Variants of a minibinder against an ArsR-type HTH protein

The binder covered a largely helical surface of the target, an HTH arsR-type domain-containing protein from Alphaproteobacteria. Segments from the N-terminal half and from near the C-terminus formed this site, which mixed nonpolar side chains with several charged ones. The 69-residue minibinder met it with its first and third helices.

Target sequence: MTQTTLPVFDETTTTEDMDRMVRNAERACNFLKSIAHEGRMMILCHLATGEKSVTELEDLLSARQAAVSQQLGRLRMEGLVQPRRDGKTIYYSLTDDRPKKIMEVVYDLFCNDD

Starting binder sequence: SREAEIMAFINLLILAIAHLVKDNEEYRKKFEEIIEAFISGEKSKREIARELFELFMEVAKADEEEENQ

Co-folded model of the target and the binder:
């Protein structure tokens, strides 16, 4: 794989190349913005270890049901979590591995002293 | 490996921050200082990742407040 072009543009850069770089930056920014909230980060950190019900998240976060449900709704709208119904209980899990990997790195950077 | 994951996180942060700060001189200067420390090897990858993430949190929060007004 050839080395990708740095974000520095010159006069030979095509419009299509610029549009692609802008779209990638917007996607990276939107993804990071979706996790850049204390309540959402905590939910994602706990979901990184496996699916959890709303009640389990309330207990883990010492938070009220309404607050947890609101943040889960926001994460679901942004496509980061998905529900699974099992009888009367709804469990949430991450939709893919990207949030999990990022949350593991964030946890390691801020919750481990080196 | 975790070090490779940290480097990927740094790259993701650099991409996102460059997008957000292009029109804000103060944040752009802070961003450039972090990048210079990274290139020079003055700070570890972990320190750079923490500083970049903290800067991103600040810039993203300010950007969202601007859009909501």
């Amino acid at each position: 794989m050839t080395q990708t072009t740095l974000p520095v543009f010159d006069e030979t850069t095509t419009t299509e190349d610029m549009d692609r770089m802008v779209r990638n930056a917007e996607r990276a920014c939107n993804f990071l913005k979706s996790i850049a909230h204390e309540g959402r980060m905590m939910i994602l950190c706990h979901l990184a270890t496996g699916e959890k019900s709303v009640t389990e998240l309330e207990d883990l976060l010492s938070a009220r049901q309404a607050a947890v449900s609101q943040q889960l709704g926001r994460l679901r709208m942004e496509g980061l979590v998905q529900p699974r119904r099992d009888g009367k209980t709804i469990y949430y899990s991450l939709t893919d591995d990207r949030p999990k990997k990022i949350m593991e790195v964030v946890y390691d950077l801020f919750c481990n002293d080196d | 490996s975790r070090e490779a994951e940290i480097m990927a996180f740094i790259n993701l942060l650099i991409l996102a921050i460059a997008h957000l700060v292009k029109d804000n001189e103060e944040y752009r200067k802070k961003f450039e200082e972090i990048i210079e420390a990274f290139i020079s090897g003055e700070k570890s990858k972990r320190e750079i990742a923490r500083e970049l993430f903290e800067l991103f949190m600040e810039v993203a929060k300010a950007d969202e407040e601007e859009e909501n007004q």

All complex structures were predicted, and effects on binding were judged from their computed interfaces rather than measured. Each variant was made from and compared with the working design, the best one up to that point. Edited positions always belong to the binder.

1. His19Tyr changed a first-helix residue that lay against target Ala25, Glu26 and Cys29. The edit was predicted to be advantageous and entered the working design. Tyrosine kept the same partners, so its larger ring may simply have covered them more fully.

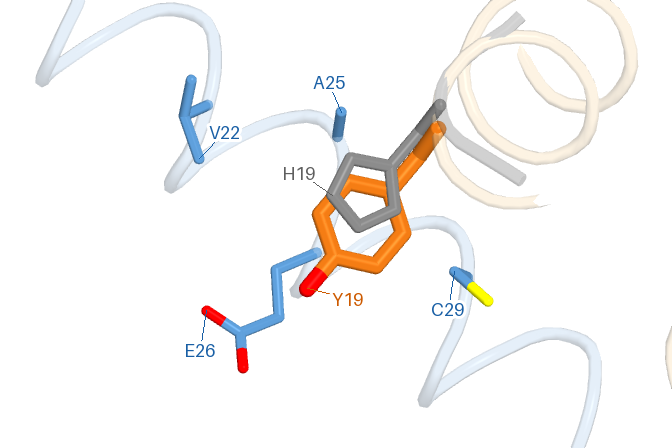
His19Tyr beside target Val22, Ala25, Glu26 and Cys29, with the old side chain gray, the new one orange and target residues blue. In every panel, a dashed line is a polar contact in that particular model; the text goes by what most predictions agree on, which may be fewer bonds.

2. Phe9Val replaced a first-helix ring nestled among target Ile102, Val105, Val106 and Leu109. It was predicted to be damaging and was set aside. Valine reached only Val105, probably leaving much of this hydrophobic patch unfilled.

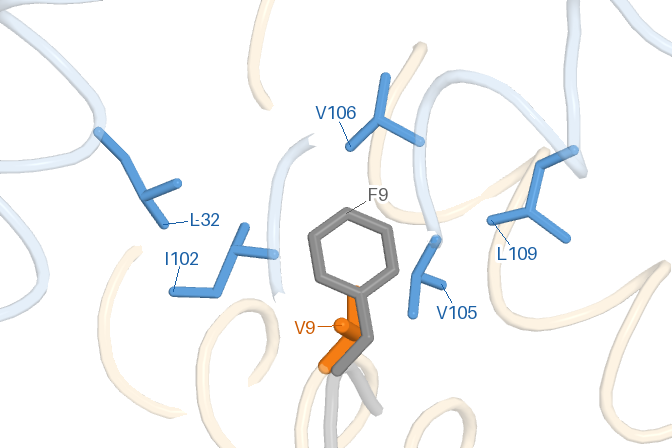
Phe9Val with target Ile102, Val105, Val106 and Leu109.

3. Ile6Phe/Glu54Met altered both contacting helices: Ile6 grazed target Val105, Asp108 and Leu109, while Glu54 rested on target Phe110. The pair was predicted to be damaging. Phe6 lay against Val105 and Leu109, and Met54 stayed on Phe110. Binder Arg46 gained a hydrogen bond to the Asp108 backbone, but binder Arg50 lost its packing against Leu109. These mixed changes did not single out either edit.

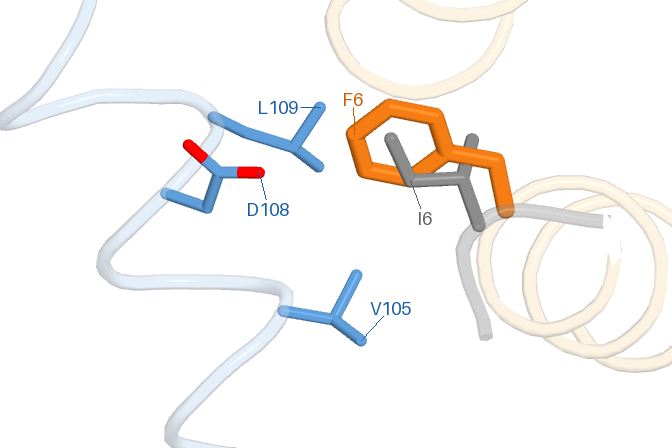
Ile6Phe with target Val105, Asp108 and Leu109.

4. Leu12Trp enlarged a first-helix residue seated against target Ala28, Phe31 and Leu32. The prediction was for a damaging effect. Tryptophan retained Ala28 and Phe31 but lost Leu32, and a salt bridge from binder Glu64 to target Arg74 disappeared. The bulky indole may have fitted poorly and shifted the binder.

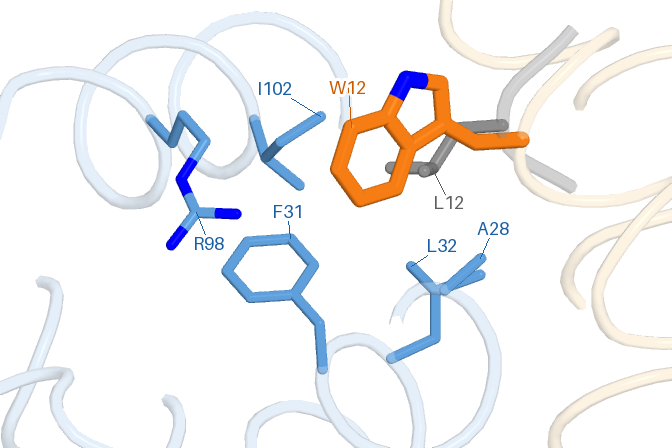
Leu12Trp with target Ala28, Phe31, Leu32, Arg98 and Ile102.

5. Phe53Arg put a charged side chain in place of a third-helix ring that touched target Val106 and Phe110. This was predicted to be severely damaging. No reliable complex was obtained, plausibly because burying a charge against these nonpolar residues is costly.

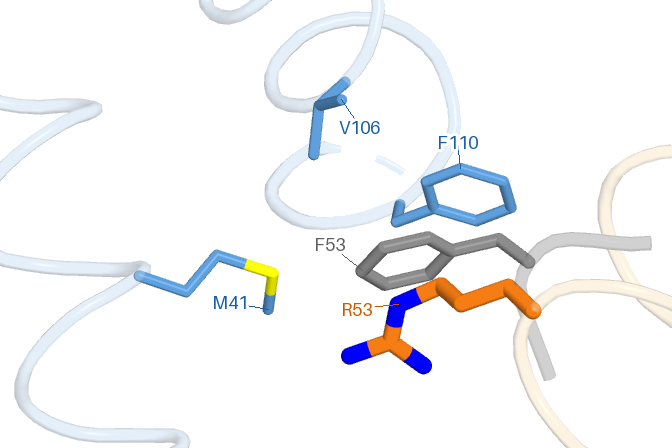
Phe53Arg with target Met41, Val106 and Phe110.

6. Asn11His/Ala49Met combined edits at first-helix Asn11, which only brushed target Met1, and third-helix Ala49, which sat against target Leu109. The variant was predicted to be severely damaging, and the binder could not be placed with confidence. Methionine may have lacked room beside Leu109, but neither edit was tested alone.

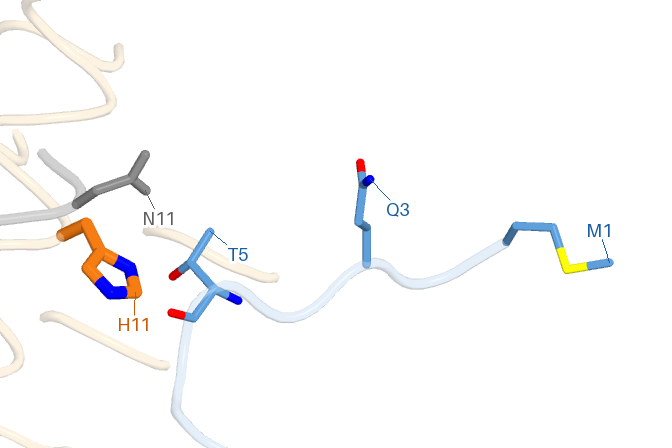
Asn11His with target Met1, Gln3 and Thr5.

7. Leu12Asn/Glu32Pro changed the leucine facing target Ala28, Phe31 and Leu32, along with a second-helix glutamate that had no steady target partner. Together they were predicted to be damaging. Asn12 only skimmed Ala28 and Leu32, and Pro32 made no lasting contact, although binder Ile14 now met target Leu6. Lost hydrophobic packing, a helix disturbed by proline, or both could have been responsible.

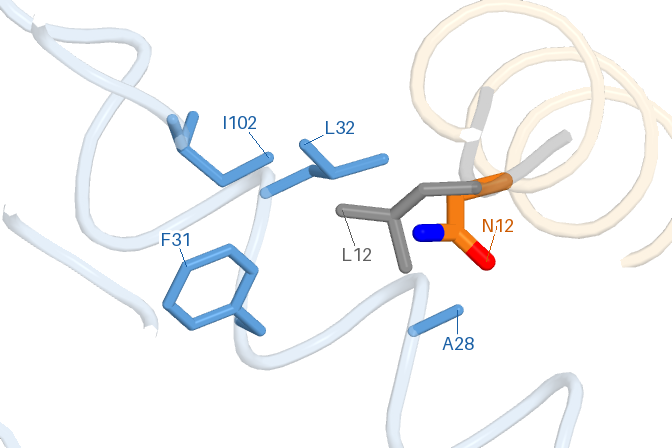
Leu12Asn with target Ala28, Phe31, Leu32 and Ile102.

8. Asn11Thr/Arg50Val replaced the asparagine near target Met1 and a third-helix arginine. Arg50 lay along target Leu109 and Phe110, hydrogen-bonded to the Leu109 backbone and formed a salt bridge with target Asp114. The combination was predicted to be damaging. Val50 kept the packing but neither polar interaction, and Thr11 had no steady contact. Binder Phe53 and Glu54 also parted from target Val106 and Phe110, respectively. Losing the arginine's polar bonds was a plausible cause, though Thr11 may have contributed.

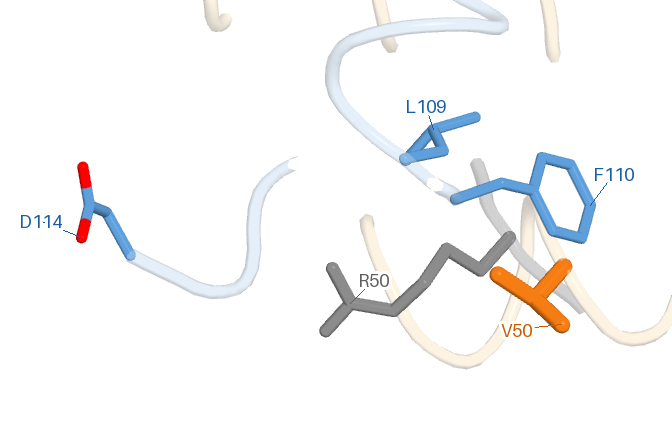
Arg50Val with target Leu109, Phe110 and Asp114.

9. Glu54Ile removed the charge from a third-helix residue resting on target Phe110. It was predicted to be tolerated, with essentially no change, and was not carried forward. Isoleucine touched the same ring, suggesting that this contact did not depend on the carboxylate.

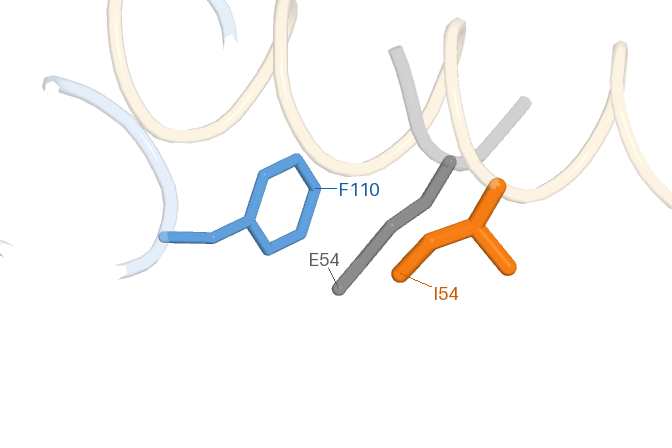
Glu54Ile with target Phe110.

10. Phe56Ile exchanged a third-helix ring spanning target Leu32, Lys33 and Ala36 for a β-branched side chain. The edit was predicted to be tolerated but neutral, leaving the working design unchanged. Ile56 held only Leu32, while binder Phe53 gained target Met41, which may have offset the lost contacts.

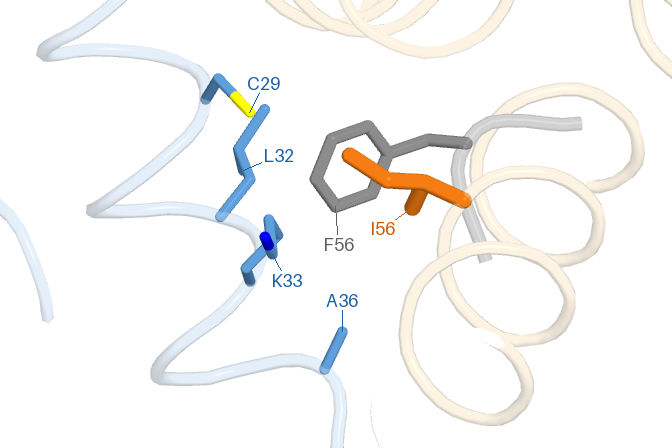
Phe56Ile with target Cys29, Leu32, Lys33 and Ala36.

11. Glu5Ser shortened a first-helix residue in glancing contact with target Val105. Its predicted effect was damaging. Serine still grazed Val105, so local contacts did not explain the result. Elsewhere, binder Leu12 lost target Phe31 and binder Glu64 lost its bridge to target Arg74, whereas binder Arg46 gained a hydrogen bond to the target Asp108 backbone and binder Phe53 reached target Met41.

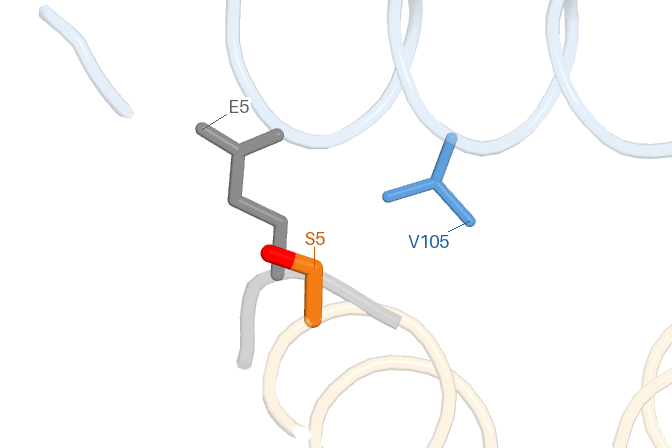
Glu5Ser with target Val105.

12. Phe9Ile placed an aliphatic residue where the ring met target Ile102, Val105, Val106 and Leu109. It was predicted to be damaging. Like valine, isoleucine retained only Val105, suggesting that this patch required reach as well as hydrophobicity.

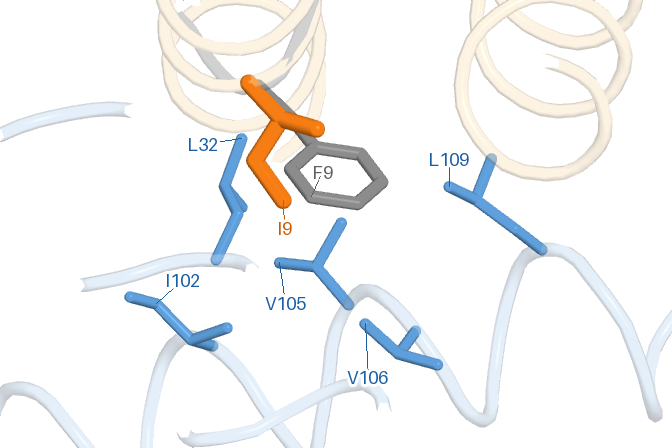
Phe9Ile with target Ile102, Val105, Val106 and Leu109.

13. Phe56Leu substituted leucine for the ring lying across target Leu32, Lys33 and Ala36. The edit was predicted to be strongly advantageous and joined Tyr19 in the working design. Leu56 contacted Leu32 and Ala36, binder Phe53 gained target Met41, and binder Glu64 settled against target Arg74. Because the neutral isoleucine variant had also gained Met41, that contact alone was an unlikely explanation. Leucine branches farther from the backbone and, unlike isoleucine, kept Ala36, so it may have filled the site without the bulk of a ring.

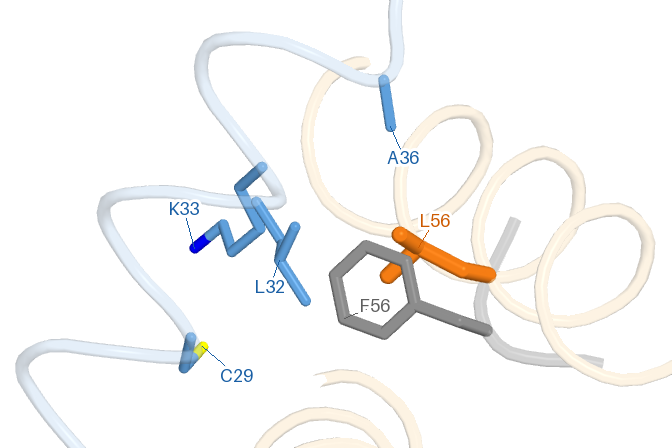
Phe56Leu with target Cys29, Leu32, Lys33 and Ala36.

14. Asn11Leu made a first-helix position nonpolar; in the working design, its asparagine lightly touched target Thr4. The variant was predicted to be damaging. Leu11 found no steady partner, and the contacts offered little explanation. The result did caution against blaming variants 6 and 8 wholly on their third-helix edits.

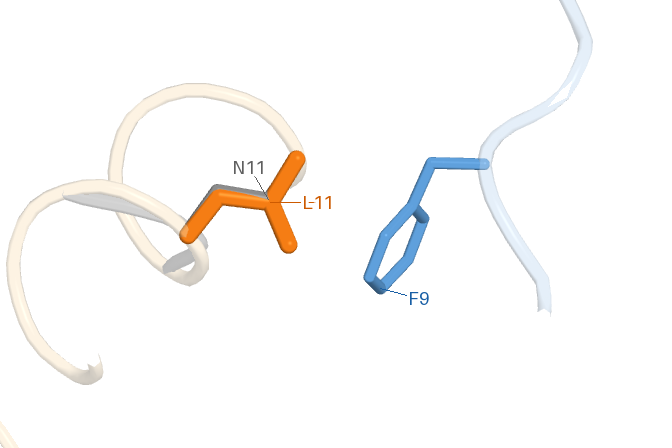
Asn11Leu with the target's own Phe9, the old binder laid onto the new pose.

15. Ala60Asp introduced a carboxylate at a third-helix position that just reached target Lys33 and Ala36. A severely damaging effect was predicted, with no dependable binding arrangement. Despite the nearby lysine, the site may have been too confined for a larger, charged side chain.

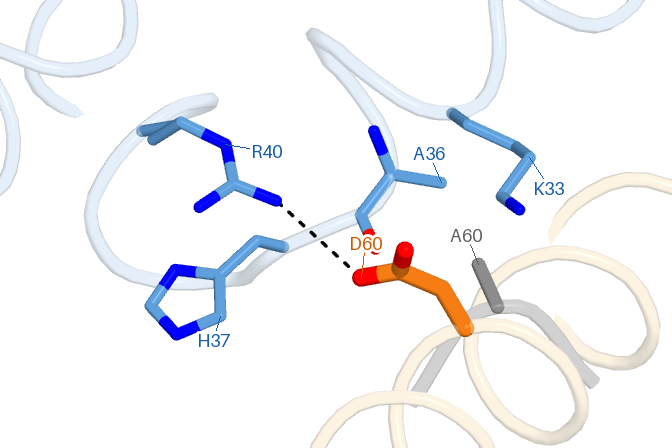
Ala60Asp with target Lys33, Ala36, His37 and Arg40.

16. Leu13Asn/Ala16Gly altered neighboring turns of the first helix, where Leu13 grazed target Leu32 and Ala16 sat against target Cys29 and Leu32. The pair was predicted to be advantageous and was retained. Asn13 now lay against Leu32, Gly16 only skimmed target Ala25, Ala28, Cys29 and Leu32, and binder Ile6 lost its packing against target Leu109. Smaller side chains may have let the helix settle differently, but the contacts did not clearly explain the gain, and neither edit could be credited alone.

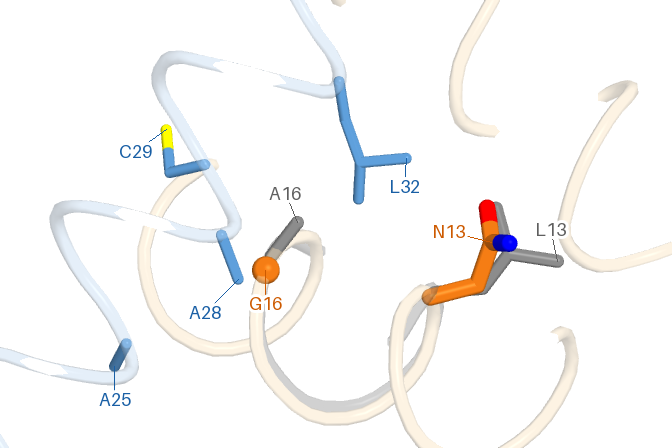
Leu13Asn/Ala16Gly with target Ala25, Ala28, Cys29 and Leu32.

The best design overall was variant 16, which carried Leu13Asn/Ala16Gly/His19Tyr/Phe56Leu. Relative to the start, this set was predicted to be strongly advantageous, and its interface was modelled with confidence.

Final binder sequence: SREAEIMAFINLNILGIAYLVKDNEEYRKKFEEIIEAFISGEKSKREIARELFELLMEVAKADEEEENQ

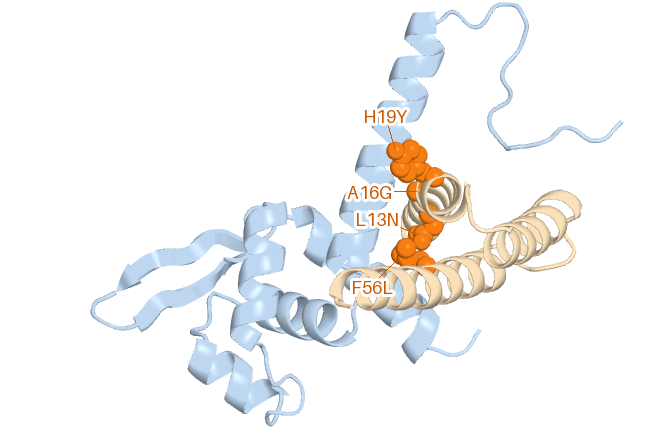
The final complex, with the target pale blue, the binder pale orange and side chains that differ from the start as orange spheres.

On the binder's first helix, the predictions favored phenylalanine at position 9 to span target Ile102, Val105, Val106 and Leu109, leucine at 12 against target Ala28, Phe31 and Leu32, and tyrosine at 19 over target Ala25, Glu26 and Cys29. Binder Asn13 and Gly16 were favored as a pair. On the third helix, they favored Phe53 against target Met41, Val106 and Phe110, leucine over phenylalanine or isoleucine at 56, and alanine over aspartate at 60, while position 54 accepted glutamate or isoleucine. Salt bridges accompanied this nonpolar core, linking binder Arg2 and Arg46 to target Asp108, binder Arg50 to target Asp114, binder Asp63 to target Lys33, and binder Glu64 to target Arg40 and Arg74, although none was tested in isolation.

The predictions disfavored smaller β-branched residues at binder position 9, tryptophan at 12, serine at 5, leucine at 11 and, most strongly, the charges tried at 53 and 60. Ile6Phe/Glu54Met, Asn11His/Ala49Met, Leu12Asn/Glu32Pro and Asn11Thr/Arg50Val were also disfavored, but could be judged only as pairs.